# Minibinder variants against a Pseudomonas CdiI immunity protein

The target was a CdiI immunity protein domain-containing protein from Pseudomonas.

Target sequence: MSTEFPELHDFFGAYFHQDWPDEHGTAEEVLDAFLAESDVDDLRAIQQELNDLIERRKDESELRAYLLRELSCYYSYWIAWGTGEAWLRHIARRLSSRVDR

Starting minibinder: MKLEYKGARIKIKVASENRFRIFVGIPAKGDLYFTIIARKSGDIVNAKIYIEDKVIERKEPISTFEQLVELVKKIVDEVLNQ

Here is the predicted structure of the unmutated complex.
């Protein structure tokens, strides 16, 4: 469990939990739901933590372990995105499009 | 909705009329974080609790949002008594 990024833990743990494919057919649909369900203040808090995590520049081995173990993410992002950094930057772009407008 | 209960941080997000995402953080249990996904069908709520790589399912007779909040508090009590 990690206390450093509580908003990211809430996000990954609730939207990419063990049964996430039963809720939505694709990870992009999960992101759609997250953005639709969240108010701006929640999105900004997640955005700040996500940007901080990206800026840590963890290598892929460290980042994968962190996402799966510390942030409770059950999505195998590497199949679609190759690296966690690529996937996290995609999420950041989705957040920025929603929040910065 | 955000509340504190016995030192636990609880956030309840309404995803739809019948679907709730509940986020719980308990600093006193080694900074334990877990999630509850609650789905209401009539006067029954099916709650799936995602905690420490386990999934625990509960079905409860719950008709109101206030009763859902009381269920969450009961789950926190159970976790604190572990």
């Amino acid at each position: 469990m990690s206390t450093e990024f509580p908003e990211l833990h809430d996000f990954f743990g609730a939207y990419f939990h063990q049964d996430w494919p039963d809720e939505h057919g694709t990870a992009e649909e999960v992101l759609d739901a997250f953005l639709a369900e969240s108010d701006v203040d929640d999105l900004r808090a997640i955005q700040q933590e996500l940007n901080d995590l990206i800026e840590r520049r963890k290598d892929e081995s460290e980042l994968r372990a962190y996402l799966l173990r510390e942030l409770s993410c059950y999505y195998s992002y590497w199949i679609a995105w190759g690296t966690g950094e690529a996937w996290l930057r995609h999420i950041a772009r989705r957040l920025s499009s929603r929040v910065d407008r | 909705m955000k509340l504190e209960y016995k030192g636990a941080r609880i956030k309840i997000k309404v995803a739809s009329e019948n679907r709730f995402r509940i986020f719980v953080g308990i600093p006193a249990k080694g900074d334990l974080y877990f999630t509850i996904i609650a789905r209401k069908s009539g006067d029954i709520v099916n709650a799936k609790i995602y905690i420490e790589d386990k999934v625990i399912e509960r079905k409860e007779p719950i008709s109101t949002f206030e009763q859902l909040v009381e269920l969450v508090k009961k789950i926190v009590d159970e976790v604190l008594n572990q």

All structures and outcomes here reflect a prediction model's reading of the interface, not a laboratory measurement.

## Strands 2 and 3 and the target's acidic residues

The first mutant, R19E, changed the starting design on strand 3, where Arg19 formed a salt bridge with target Glu23. Judged against that template, its predicted hold on the target was looser. It could not be placed reliably on the target, probably because the swap set a negative charge opposite another carboxylate.

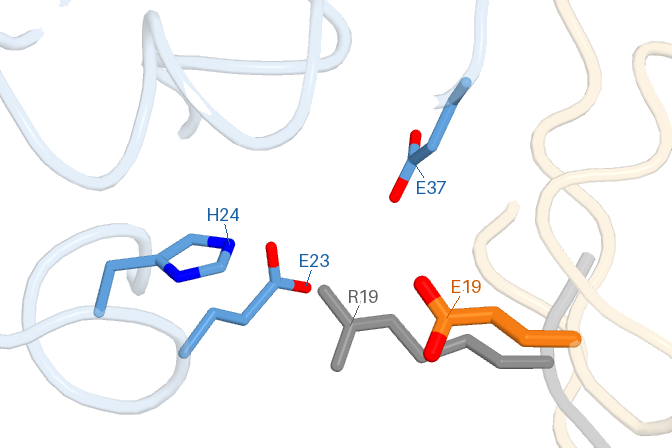
R19E near target Glu23, His24 and Glu37, with the old side chain in gray, the new one in orange and target residues in blue. Only one of the repeated predictions is pictured each time, with dashes for its possible hydrogen bonds; the description keeps to bonds found in a majority of the models.

R21W/Y33Q altered strands 3 and 4. Binder Arg21 had paired with target Glu23 and Glu37, hydrogen-bonded to Tyr15 and the Ala14 backbone, and leaned on Tyr15, while binder Tyr33 lay against target Thr3 and His9. This mutant was expected to bind less avidly than the template. No dependable complex emerged. A bulky indole may have fitted poorly at position 21, although the two swaps were not separated.

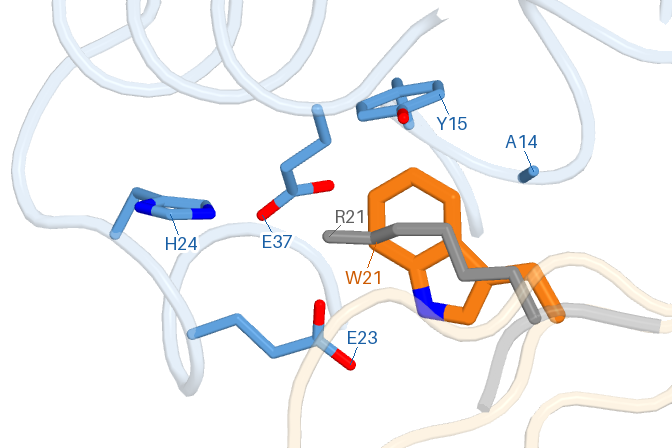
R21W among target Ala14, Tyr15, Glu23 and Glu37.

K11I replaced a strand 2 lysine that formed salt bridges with target Glu7 and Asp10. Predicted affinity stayed about level, and the swap was not kept. Ile11 rested against target Asp10, and binder Lys2 picked up salt bridges to target Glu7 and Asp42, which may have offset the contacts lost here and elsewhere.

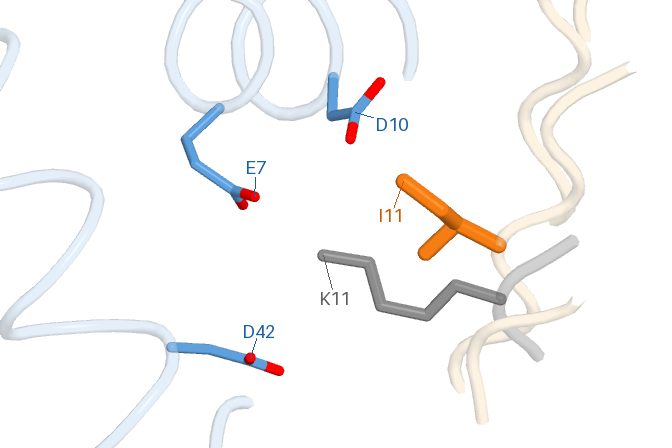
K11I beside target Glu7, Asp10 and Asp42.

K13D reversed the charge of another strand 2 lysine, which hydrogen-bonded to target Tyr15 and Ser38. The prediction was that it impaired binding. The model settled on no clear binding mode. Aspartate is short, cannot donate those hydrogen bonds, and was probably repelled by the target's nearby acids.

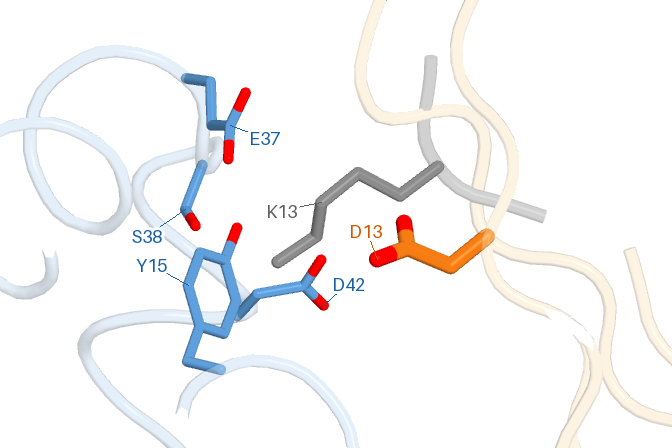
K13D with target Tyr15, Glu37, Ser38 and Asp42.

## The target's N-terminal region and Gln18 loop

K11R/D31N changed binder Lys11, the partner of target Glu7 and Asp10, and the binder's loop residue Asp31, which sat against target Thr3. The modelled hold was neither firmer nor looser than the template's, and neither swap was retained. Arg11 preserved the salt bridges, as might be expected of another long cation, while Asn31 only grazed target Met1.

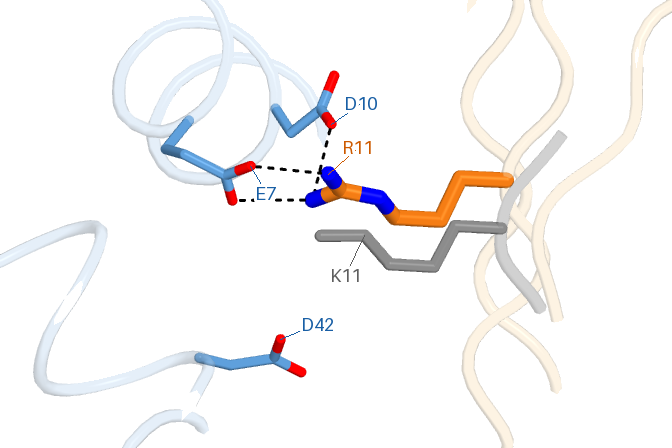
K11R facing target Glu7, Asp10 and Asp42.

Y33N removed the strand 4 ring that lay on target Thr3 and His9. The mutant was predicted to bind about as avidly as the template, which stayed in place. Asn33 still met target His9, and binder Lys2 gained a salt bridge to target Asp42 as binder Lys11 lost its link to Asp10. The tyrosine ring apparently offered little net advantage here.

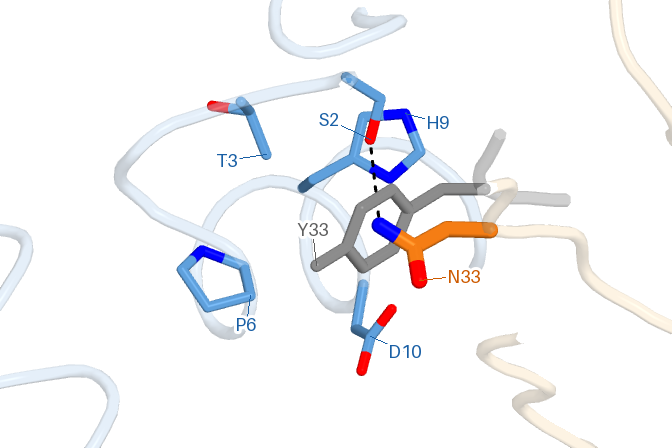
Y33N near target Thr3, Pro6, His9 and Asp10.

R9Y/V55H replaced Arg9 on strand 2, which paired with target Asp10, and Val55 on strand 6, which contacted target Gln18. The result was a predicted loss of affinity. With no trustworthy complex to inspect, the cause could have been the missing charge, the larger polar group at position 55, or both.

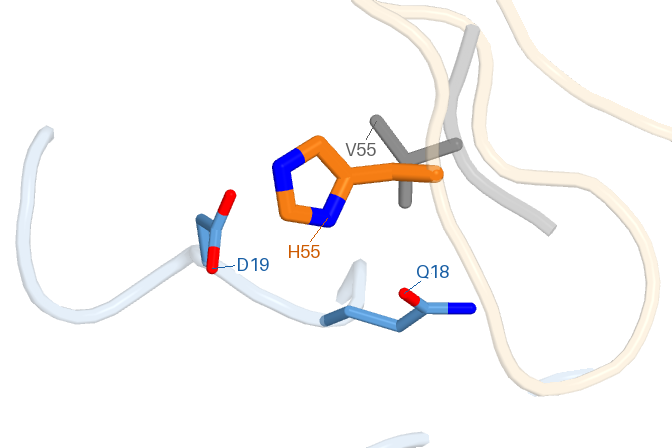
V55H next to target Gln18 and Asp19.

F23Y/T35A involved Phe23 on strand 3, which covered target Asp10 and Ala14, and Thr35 on strand 4, which also met Ala14. In the model it made little difference to binding, and it was not carried forward. Both new side chains kept the same partners, suggesting that this patch could accommodate an added hydroxyl alongside a smaller neighbour.

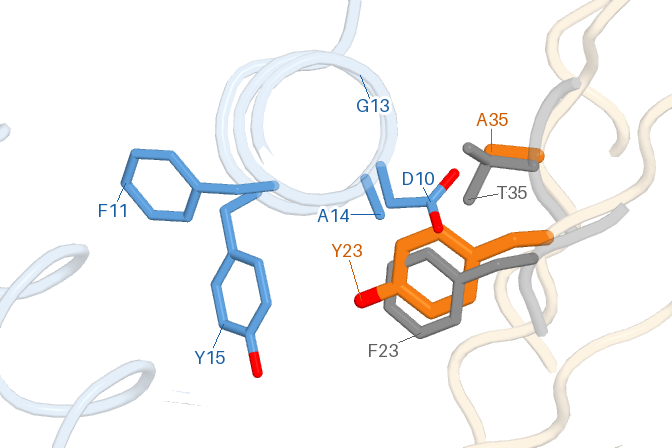
F23Y/T35A over target Asp10, Gly13, Ala14 and Tyr15.

R19K/G25R made two swaps on strand 3, where Arg19 paired with target Glu23 and Gly25 had no consistent partner. The predicted hold was firmer, and this mutant became the template. Lys19 kept the Glu23 salt bridge. Arg25 lay against target Pro6, hydrogen-bonded to its backbone and to His9, and paired with Asp10, which binder Arg9 no longer did. Filling the space above the glycine was a plausible source of the gain, but neither swap was tested alone.

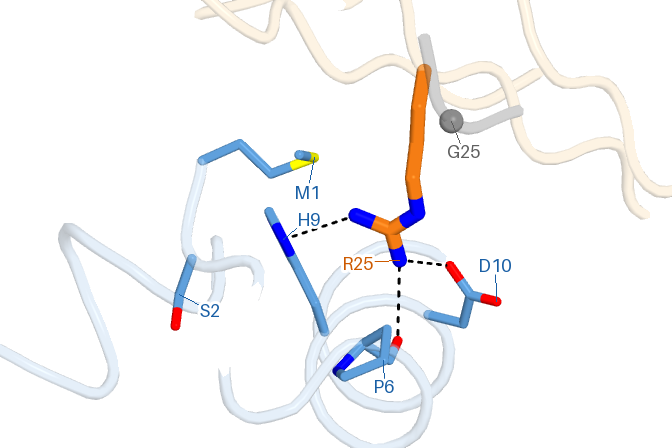
G25R alongside target Pro6, His9 and Asp10.

K54H changed a strand 6 lysine that only brushed target Gln18. This binder was expected to bind about as avidly as the new template and was set aside. His54 was just as marginal a contact, so the position probably contributed little with either residue.

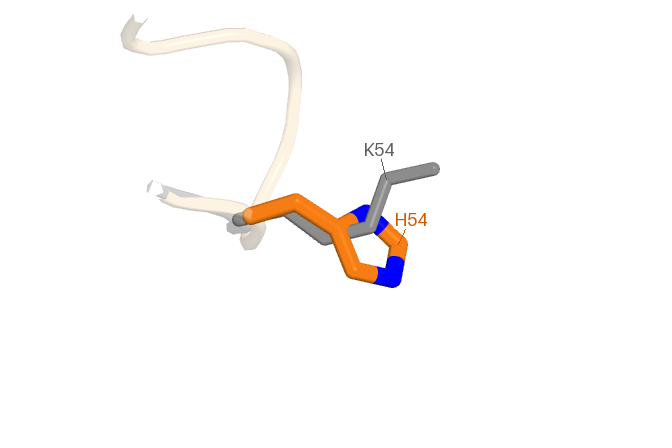
K54H on the binder, with no target residue near enough to be drawn.

Y33M returned to strand 4, where Tyr33 now rested on target His9 and hydrogen-bonded to its backbone. Predicted affinity rose, and the swap joined R19K/G25R in the template. Met33 contacted target Thr3, Pro6 and His9. A flexible, nonpolar chain probably followed this surface better than a rigid ring or the short, polar asparagine tried earlier. The gain came even though binder Lys11 and Arg25 lost their salt bridges to target Asp10, with Lys11 turning to target Asp42.

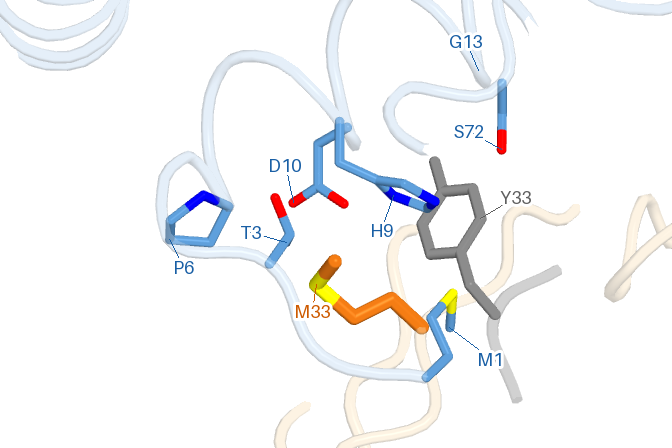
Y33M with target Thr3, Pro6, His9 and Asp10.

## The centre, around target Ala14 and Tyr15

R21Q/R25Y replaced two strand 3 arginines. Arg21 engaged target Tyr15, the Ala14 backbone, Glu23 and Glu37, whereas Arg25 by now only leaned on target Pro6. The pair was predicted to improve binding greatly, and the mutant became the template. Gln21 fitted against target Ala14 and Tyr15 and kept a hydrogen bond to Tyr15, while Tyr25 met target Thr3. Binder Lys19 now paired with target Glu37, and binder Lys11 returned to target Asp10. A compact, neutral residue at position 21 may have let the sheet sit closer while the lysines served the acids, though this mutant alone could not apportion the credit.

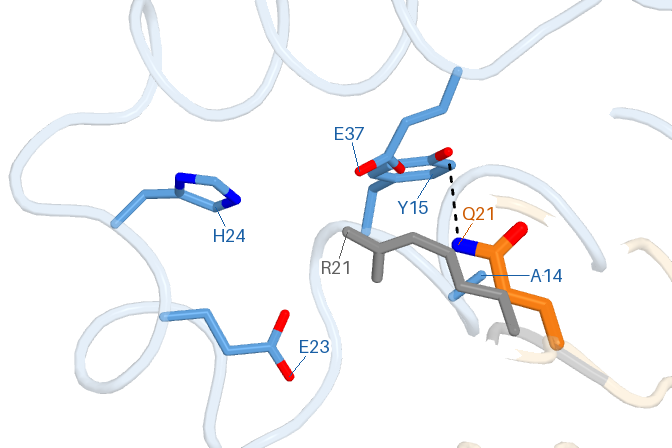
R21Q amid target Ala14, Tyr15, Glu23 and Glu37.

K13S/K54R shortened binder Lys13, which hydrogen-bonded to target Tyr15 and Ser38 and lay along Ser38, and changed binder Lys54 at the fringe of target Gln18. Against the template, the computed hold was far looser. No convincing bound arrangement was found. Loss of the lysine's reach and charge at position 13 was the likelier cause, given that K13D had also fared badly and K54H had been neutral.

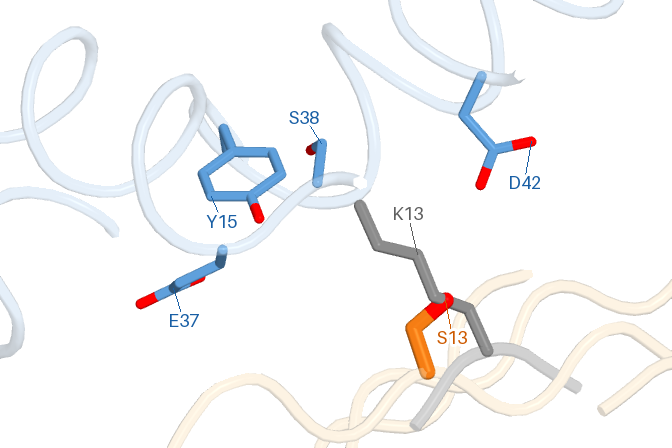
K13S near target Tyr15, Glu37, Ser38 and Asp42.

M33Y/I37A altered two strand 4 residues: Met33, which spanned target Thr3, Pro6 and His9, and Ile37, which now sat on target Ala14. The mutant was expected to bind far less avidly than the template. Tyr33 contacted target Met1 and His9 and hydrogen-bonded to Asp10, while Ala37 scarcely reached target Glu23. Binder Lys48 and Tyr50 also lost their polar links to the target loop bearing His17 and Asp19. Poorer nonpolar packing at either swapped position may have unsettled the neighbouring strand.

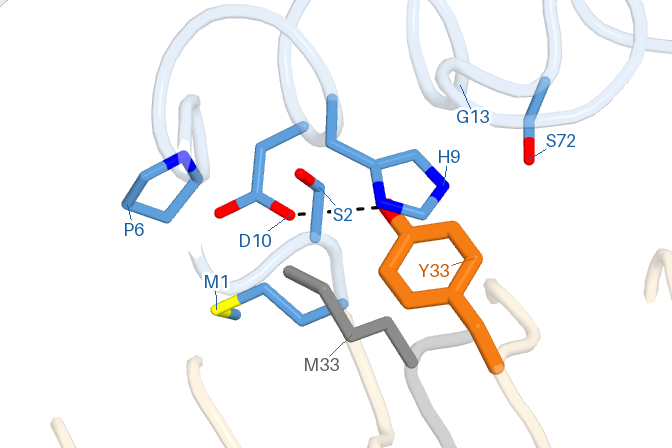
M33Y beside target Met1, Pro6, His9 and Asp10.

F23I/T35V changed binder Phe23, over target Asp10 and Ala14, and binder Thr35, over target Gly13 and Ala14. It brought a large drop in predicted affinity. Ile23 retained only Asp10 and Val35 only Gly13, and binder Gln21 and Ile37 also came away from target Ala14. Since F23Y/T35A had preserved the Ala14 contacts and been tolerated in an earlier template, close packing around that alanine probably mattered more than hydrophobicity as such.

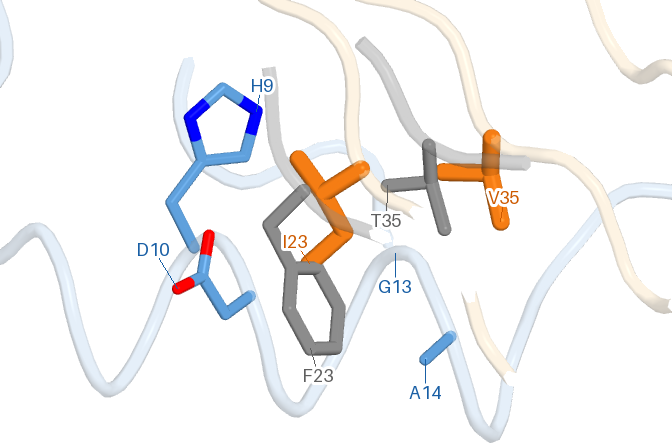
F23I/T35V opposite target His9, Asp10, Gly13 and Ala14.

Q21R put arginine back where the binder's glutamine nestled against target Ala14 and Tyr15 and hydrogen-bonded to the latter. According to the model, this severely impaired binding. Arg21 recovered its salt bridges to target Glu23 and Glu37, but binder Lys19 lost Glu37, and binder Thr35 and Ile37 lost their packing against target Gly13 and Ala14, respectively. This single swap showed that glutamine mattered in the Tyr25 template. The longer arginine probably competed with Lys19 and disturbed the surrounding fit, costing more than its own contacts returned.

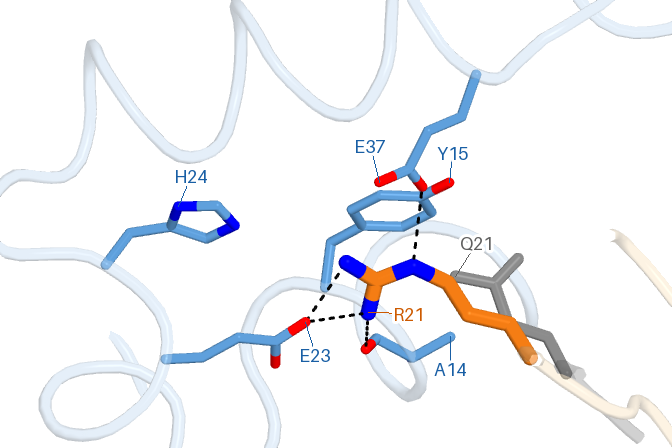
Q21R with target Ala14, Tyr15, Glu23 and Glu37.

## Strand 5 and the binder's loops

K48H replaced the strand 5 lysine that formed a salt bridge with target Asp19. Its modelled hold was looser than the template's. His48 made only glancing contact with Asp19, presumably because histidine is shorter and mostly uncharged at neutral pH.

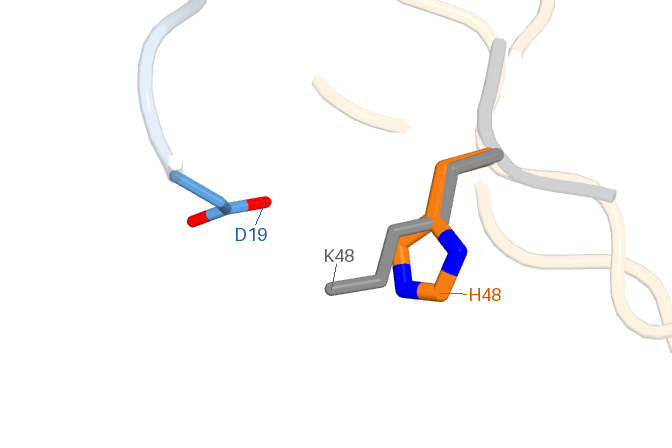
K48H across from target Asp19.

Y50S/D53L changed Tyr50 on strand 5, which lay across target His17, Gln18 and Asp19 and hydrogen-bonded to His17 and Asp19. It also replaced the binder's loop residue Asp53, a hydrogen-bond partner of target Tyr74. The mutant was predicted to bind far less avidly than the template. Its position on the target was left uncertain. Serine could hardly cover the loop as tyrosine had, and leucine's side chain cannot hydrogen-bond, so either swap may have contributed.

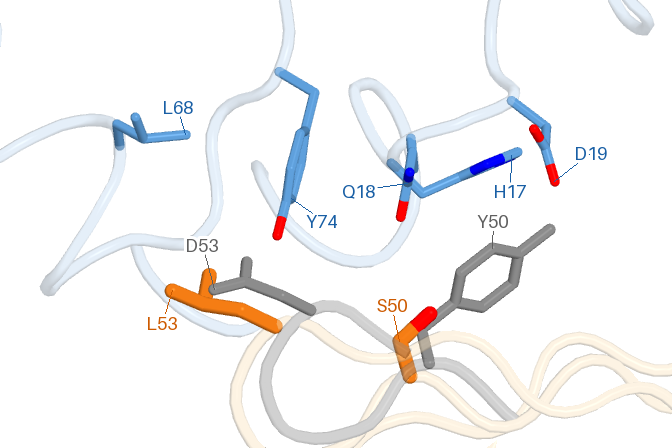
Y50S/D53L near target His17, Gln18, Asp19 and Tyr74.

D31M replaced the binder's loop aspartate that sat against target Thr3. Predicted affinity fell. Met31 only skimmed target Met1 and Thr3. Asparagine had also made little contact here, yet was tolerated in K11R/D31N, so the contacts alone did not explain the result. The loop may prefer a small polar residue.

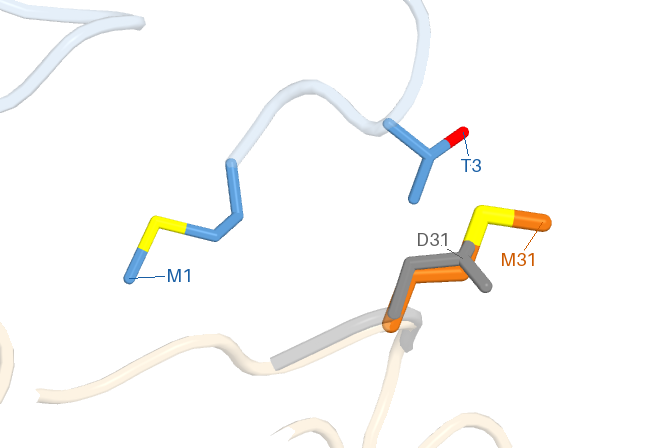
D31M by target Met1 and Thr3.

## The whole interface

The best design carried R19K/R21Q/G25Y/Y33M relative to the start. It ranked far above the starting design in predicted binding, and its interface was modelled with confidence.

Best design: MKLEYKGARIKIKVASENKFQIFVYIPAKGDLMFTIIARKSGDIVNAKIYIEDKVIERKEPISTFEQLVELVKKIVDEVLNQ

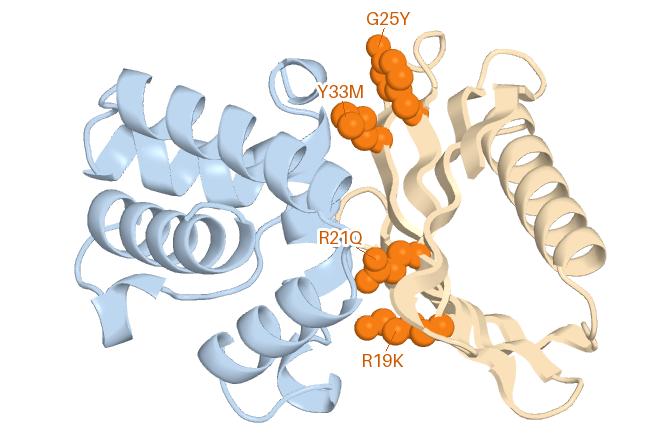
The final complex, with the target in pale blue, the binder in pale orange and the side chains that differ from the start as orange spheres.

The predictions favored a closely fitting, uncharged centre over target Gly13, Ala14 and Tyr15. On the binder, that meant glutamine at 21 and probably an aromatic ring at 23, a small residue such as threonine at 35 and isoleucine at 37. Over target Thr3, Pro6 and His9, they favored a flexible, nonpolar methionine at binder position 33. Binder Tyr25 extended that patch, although its own contribution was never isolated.

Around the centre, the preferred design presented long positive side chains: binder Lys13 to target Tyr15 and Ser38, Lys19 to Glu37, and Lys48 to Asp19. Binder Lys11 and Arg39 also paired with target acids, but those salt bridges appeared more dispensable. Binder Tyr50 on the target's His17 to Asp19 loop and binder Asp53 near target Tyr74 were best kept, at least as a pair.

The predictions disfavored acids at binder positions 13 and 19, histidine at 48, methionine at 31, and combinations that opened the packing around target Ala14. They also disfavored arginine at 21, where salt bridges to this acidic target appeared to come at the expense of the neighbouring residues' fit.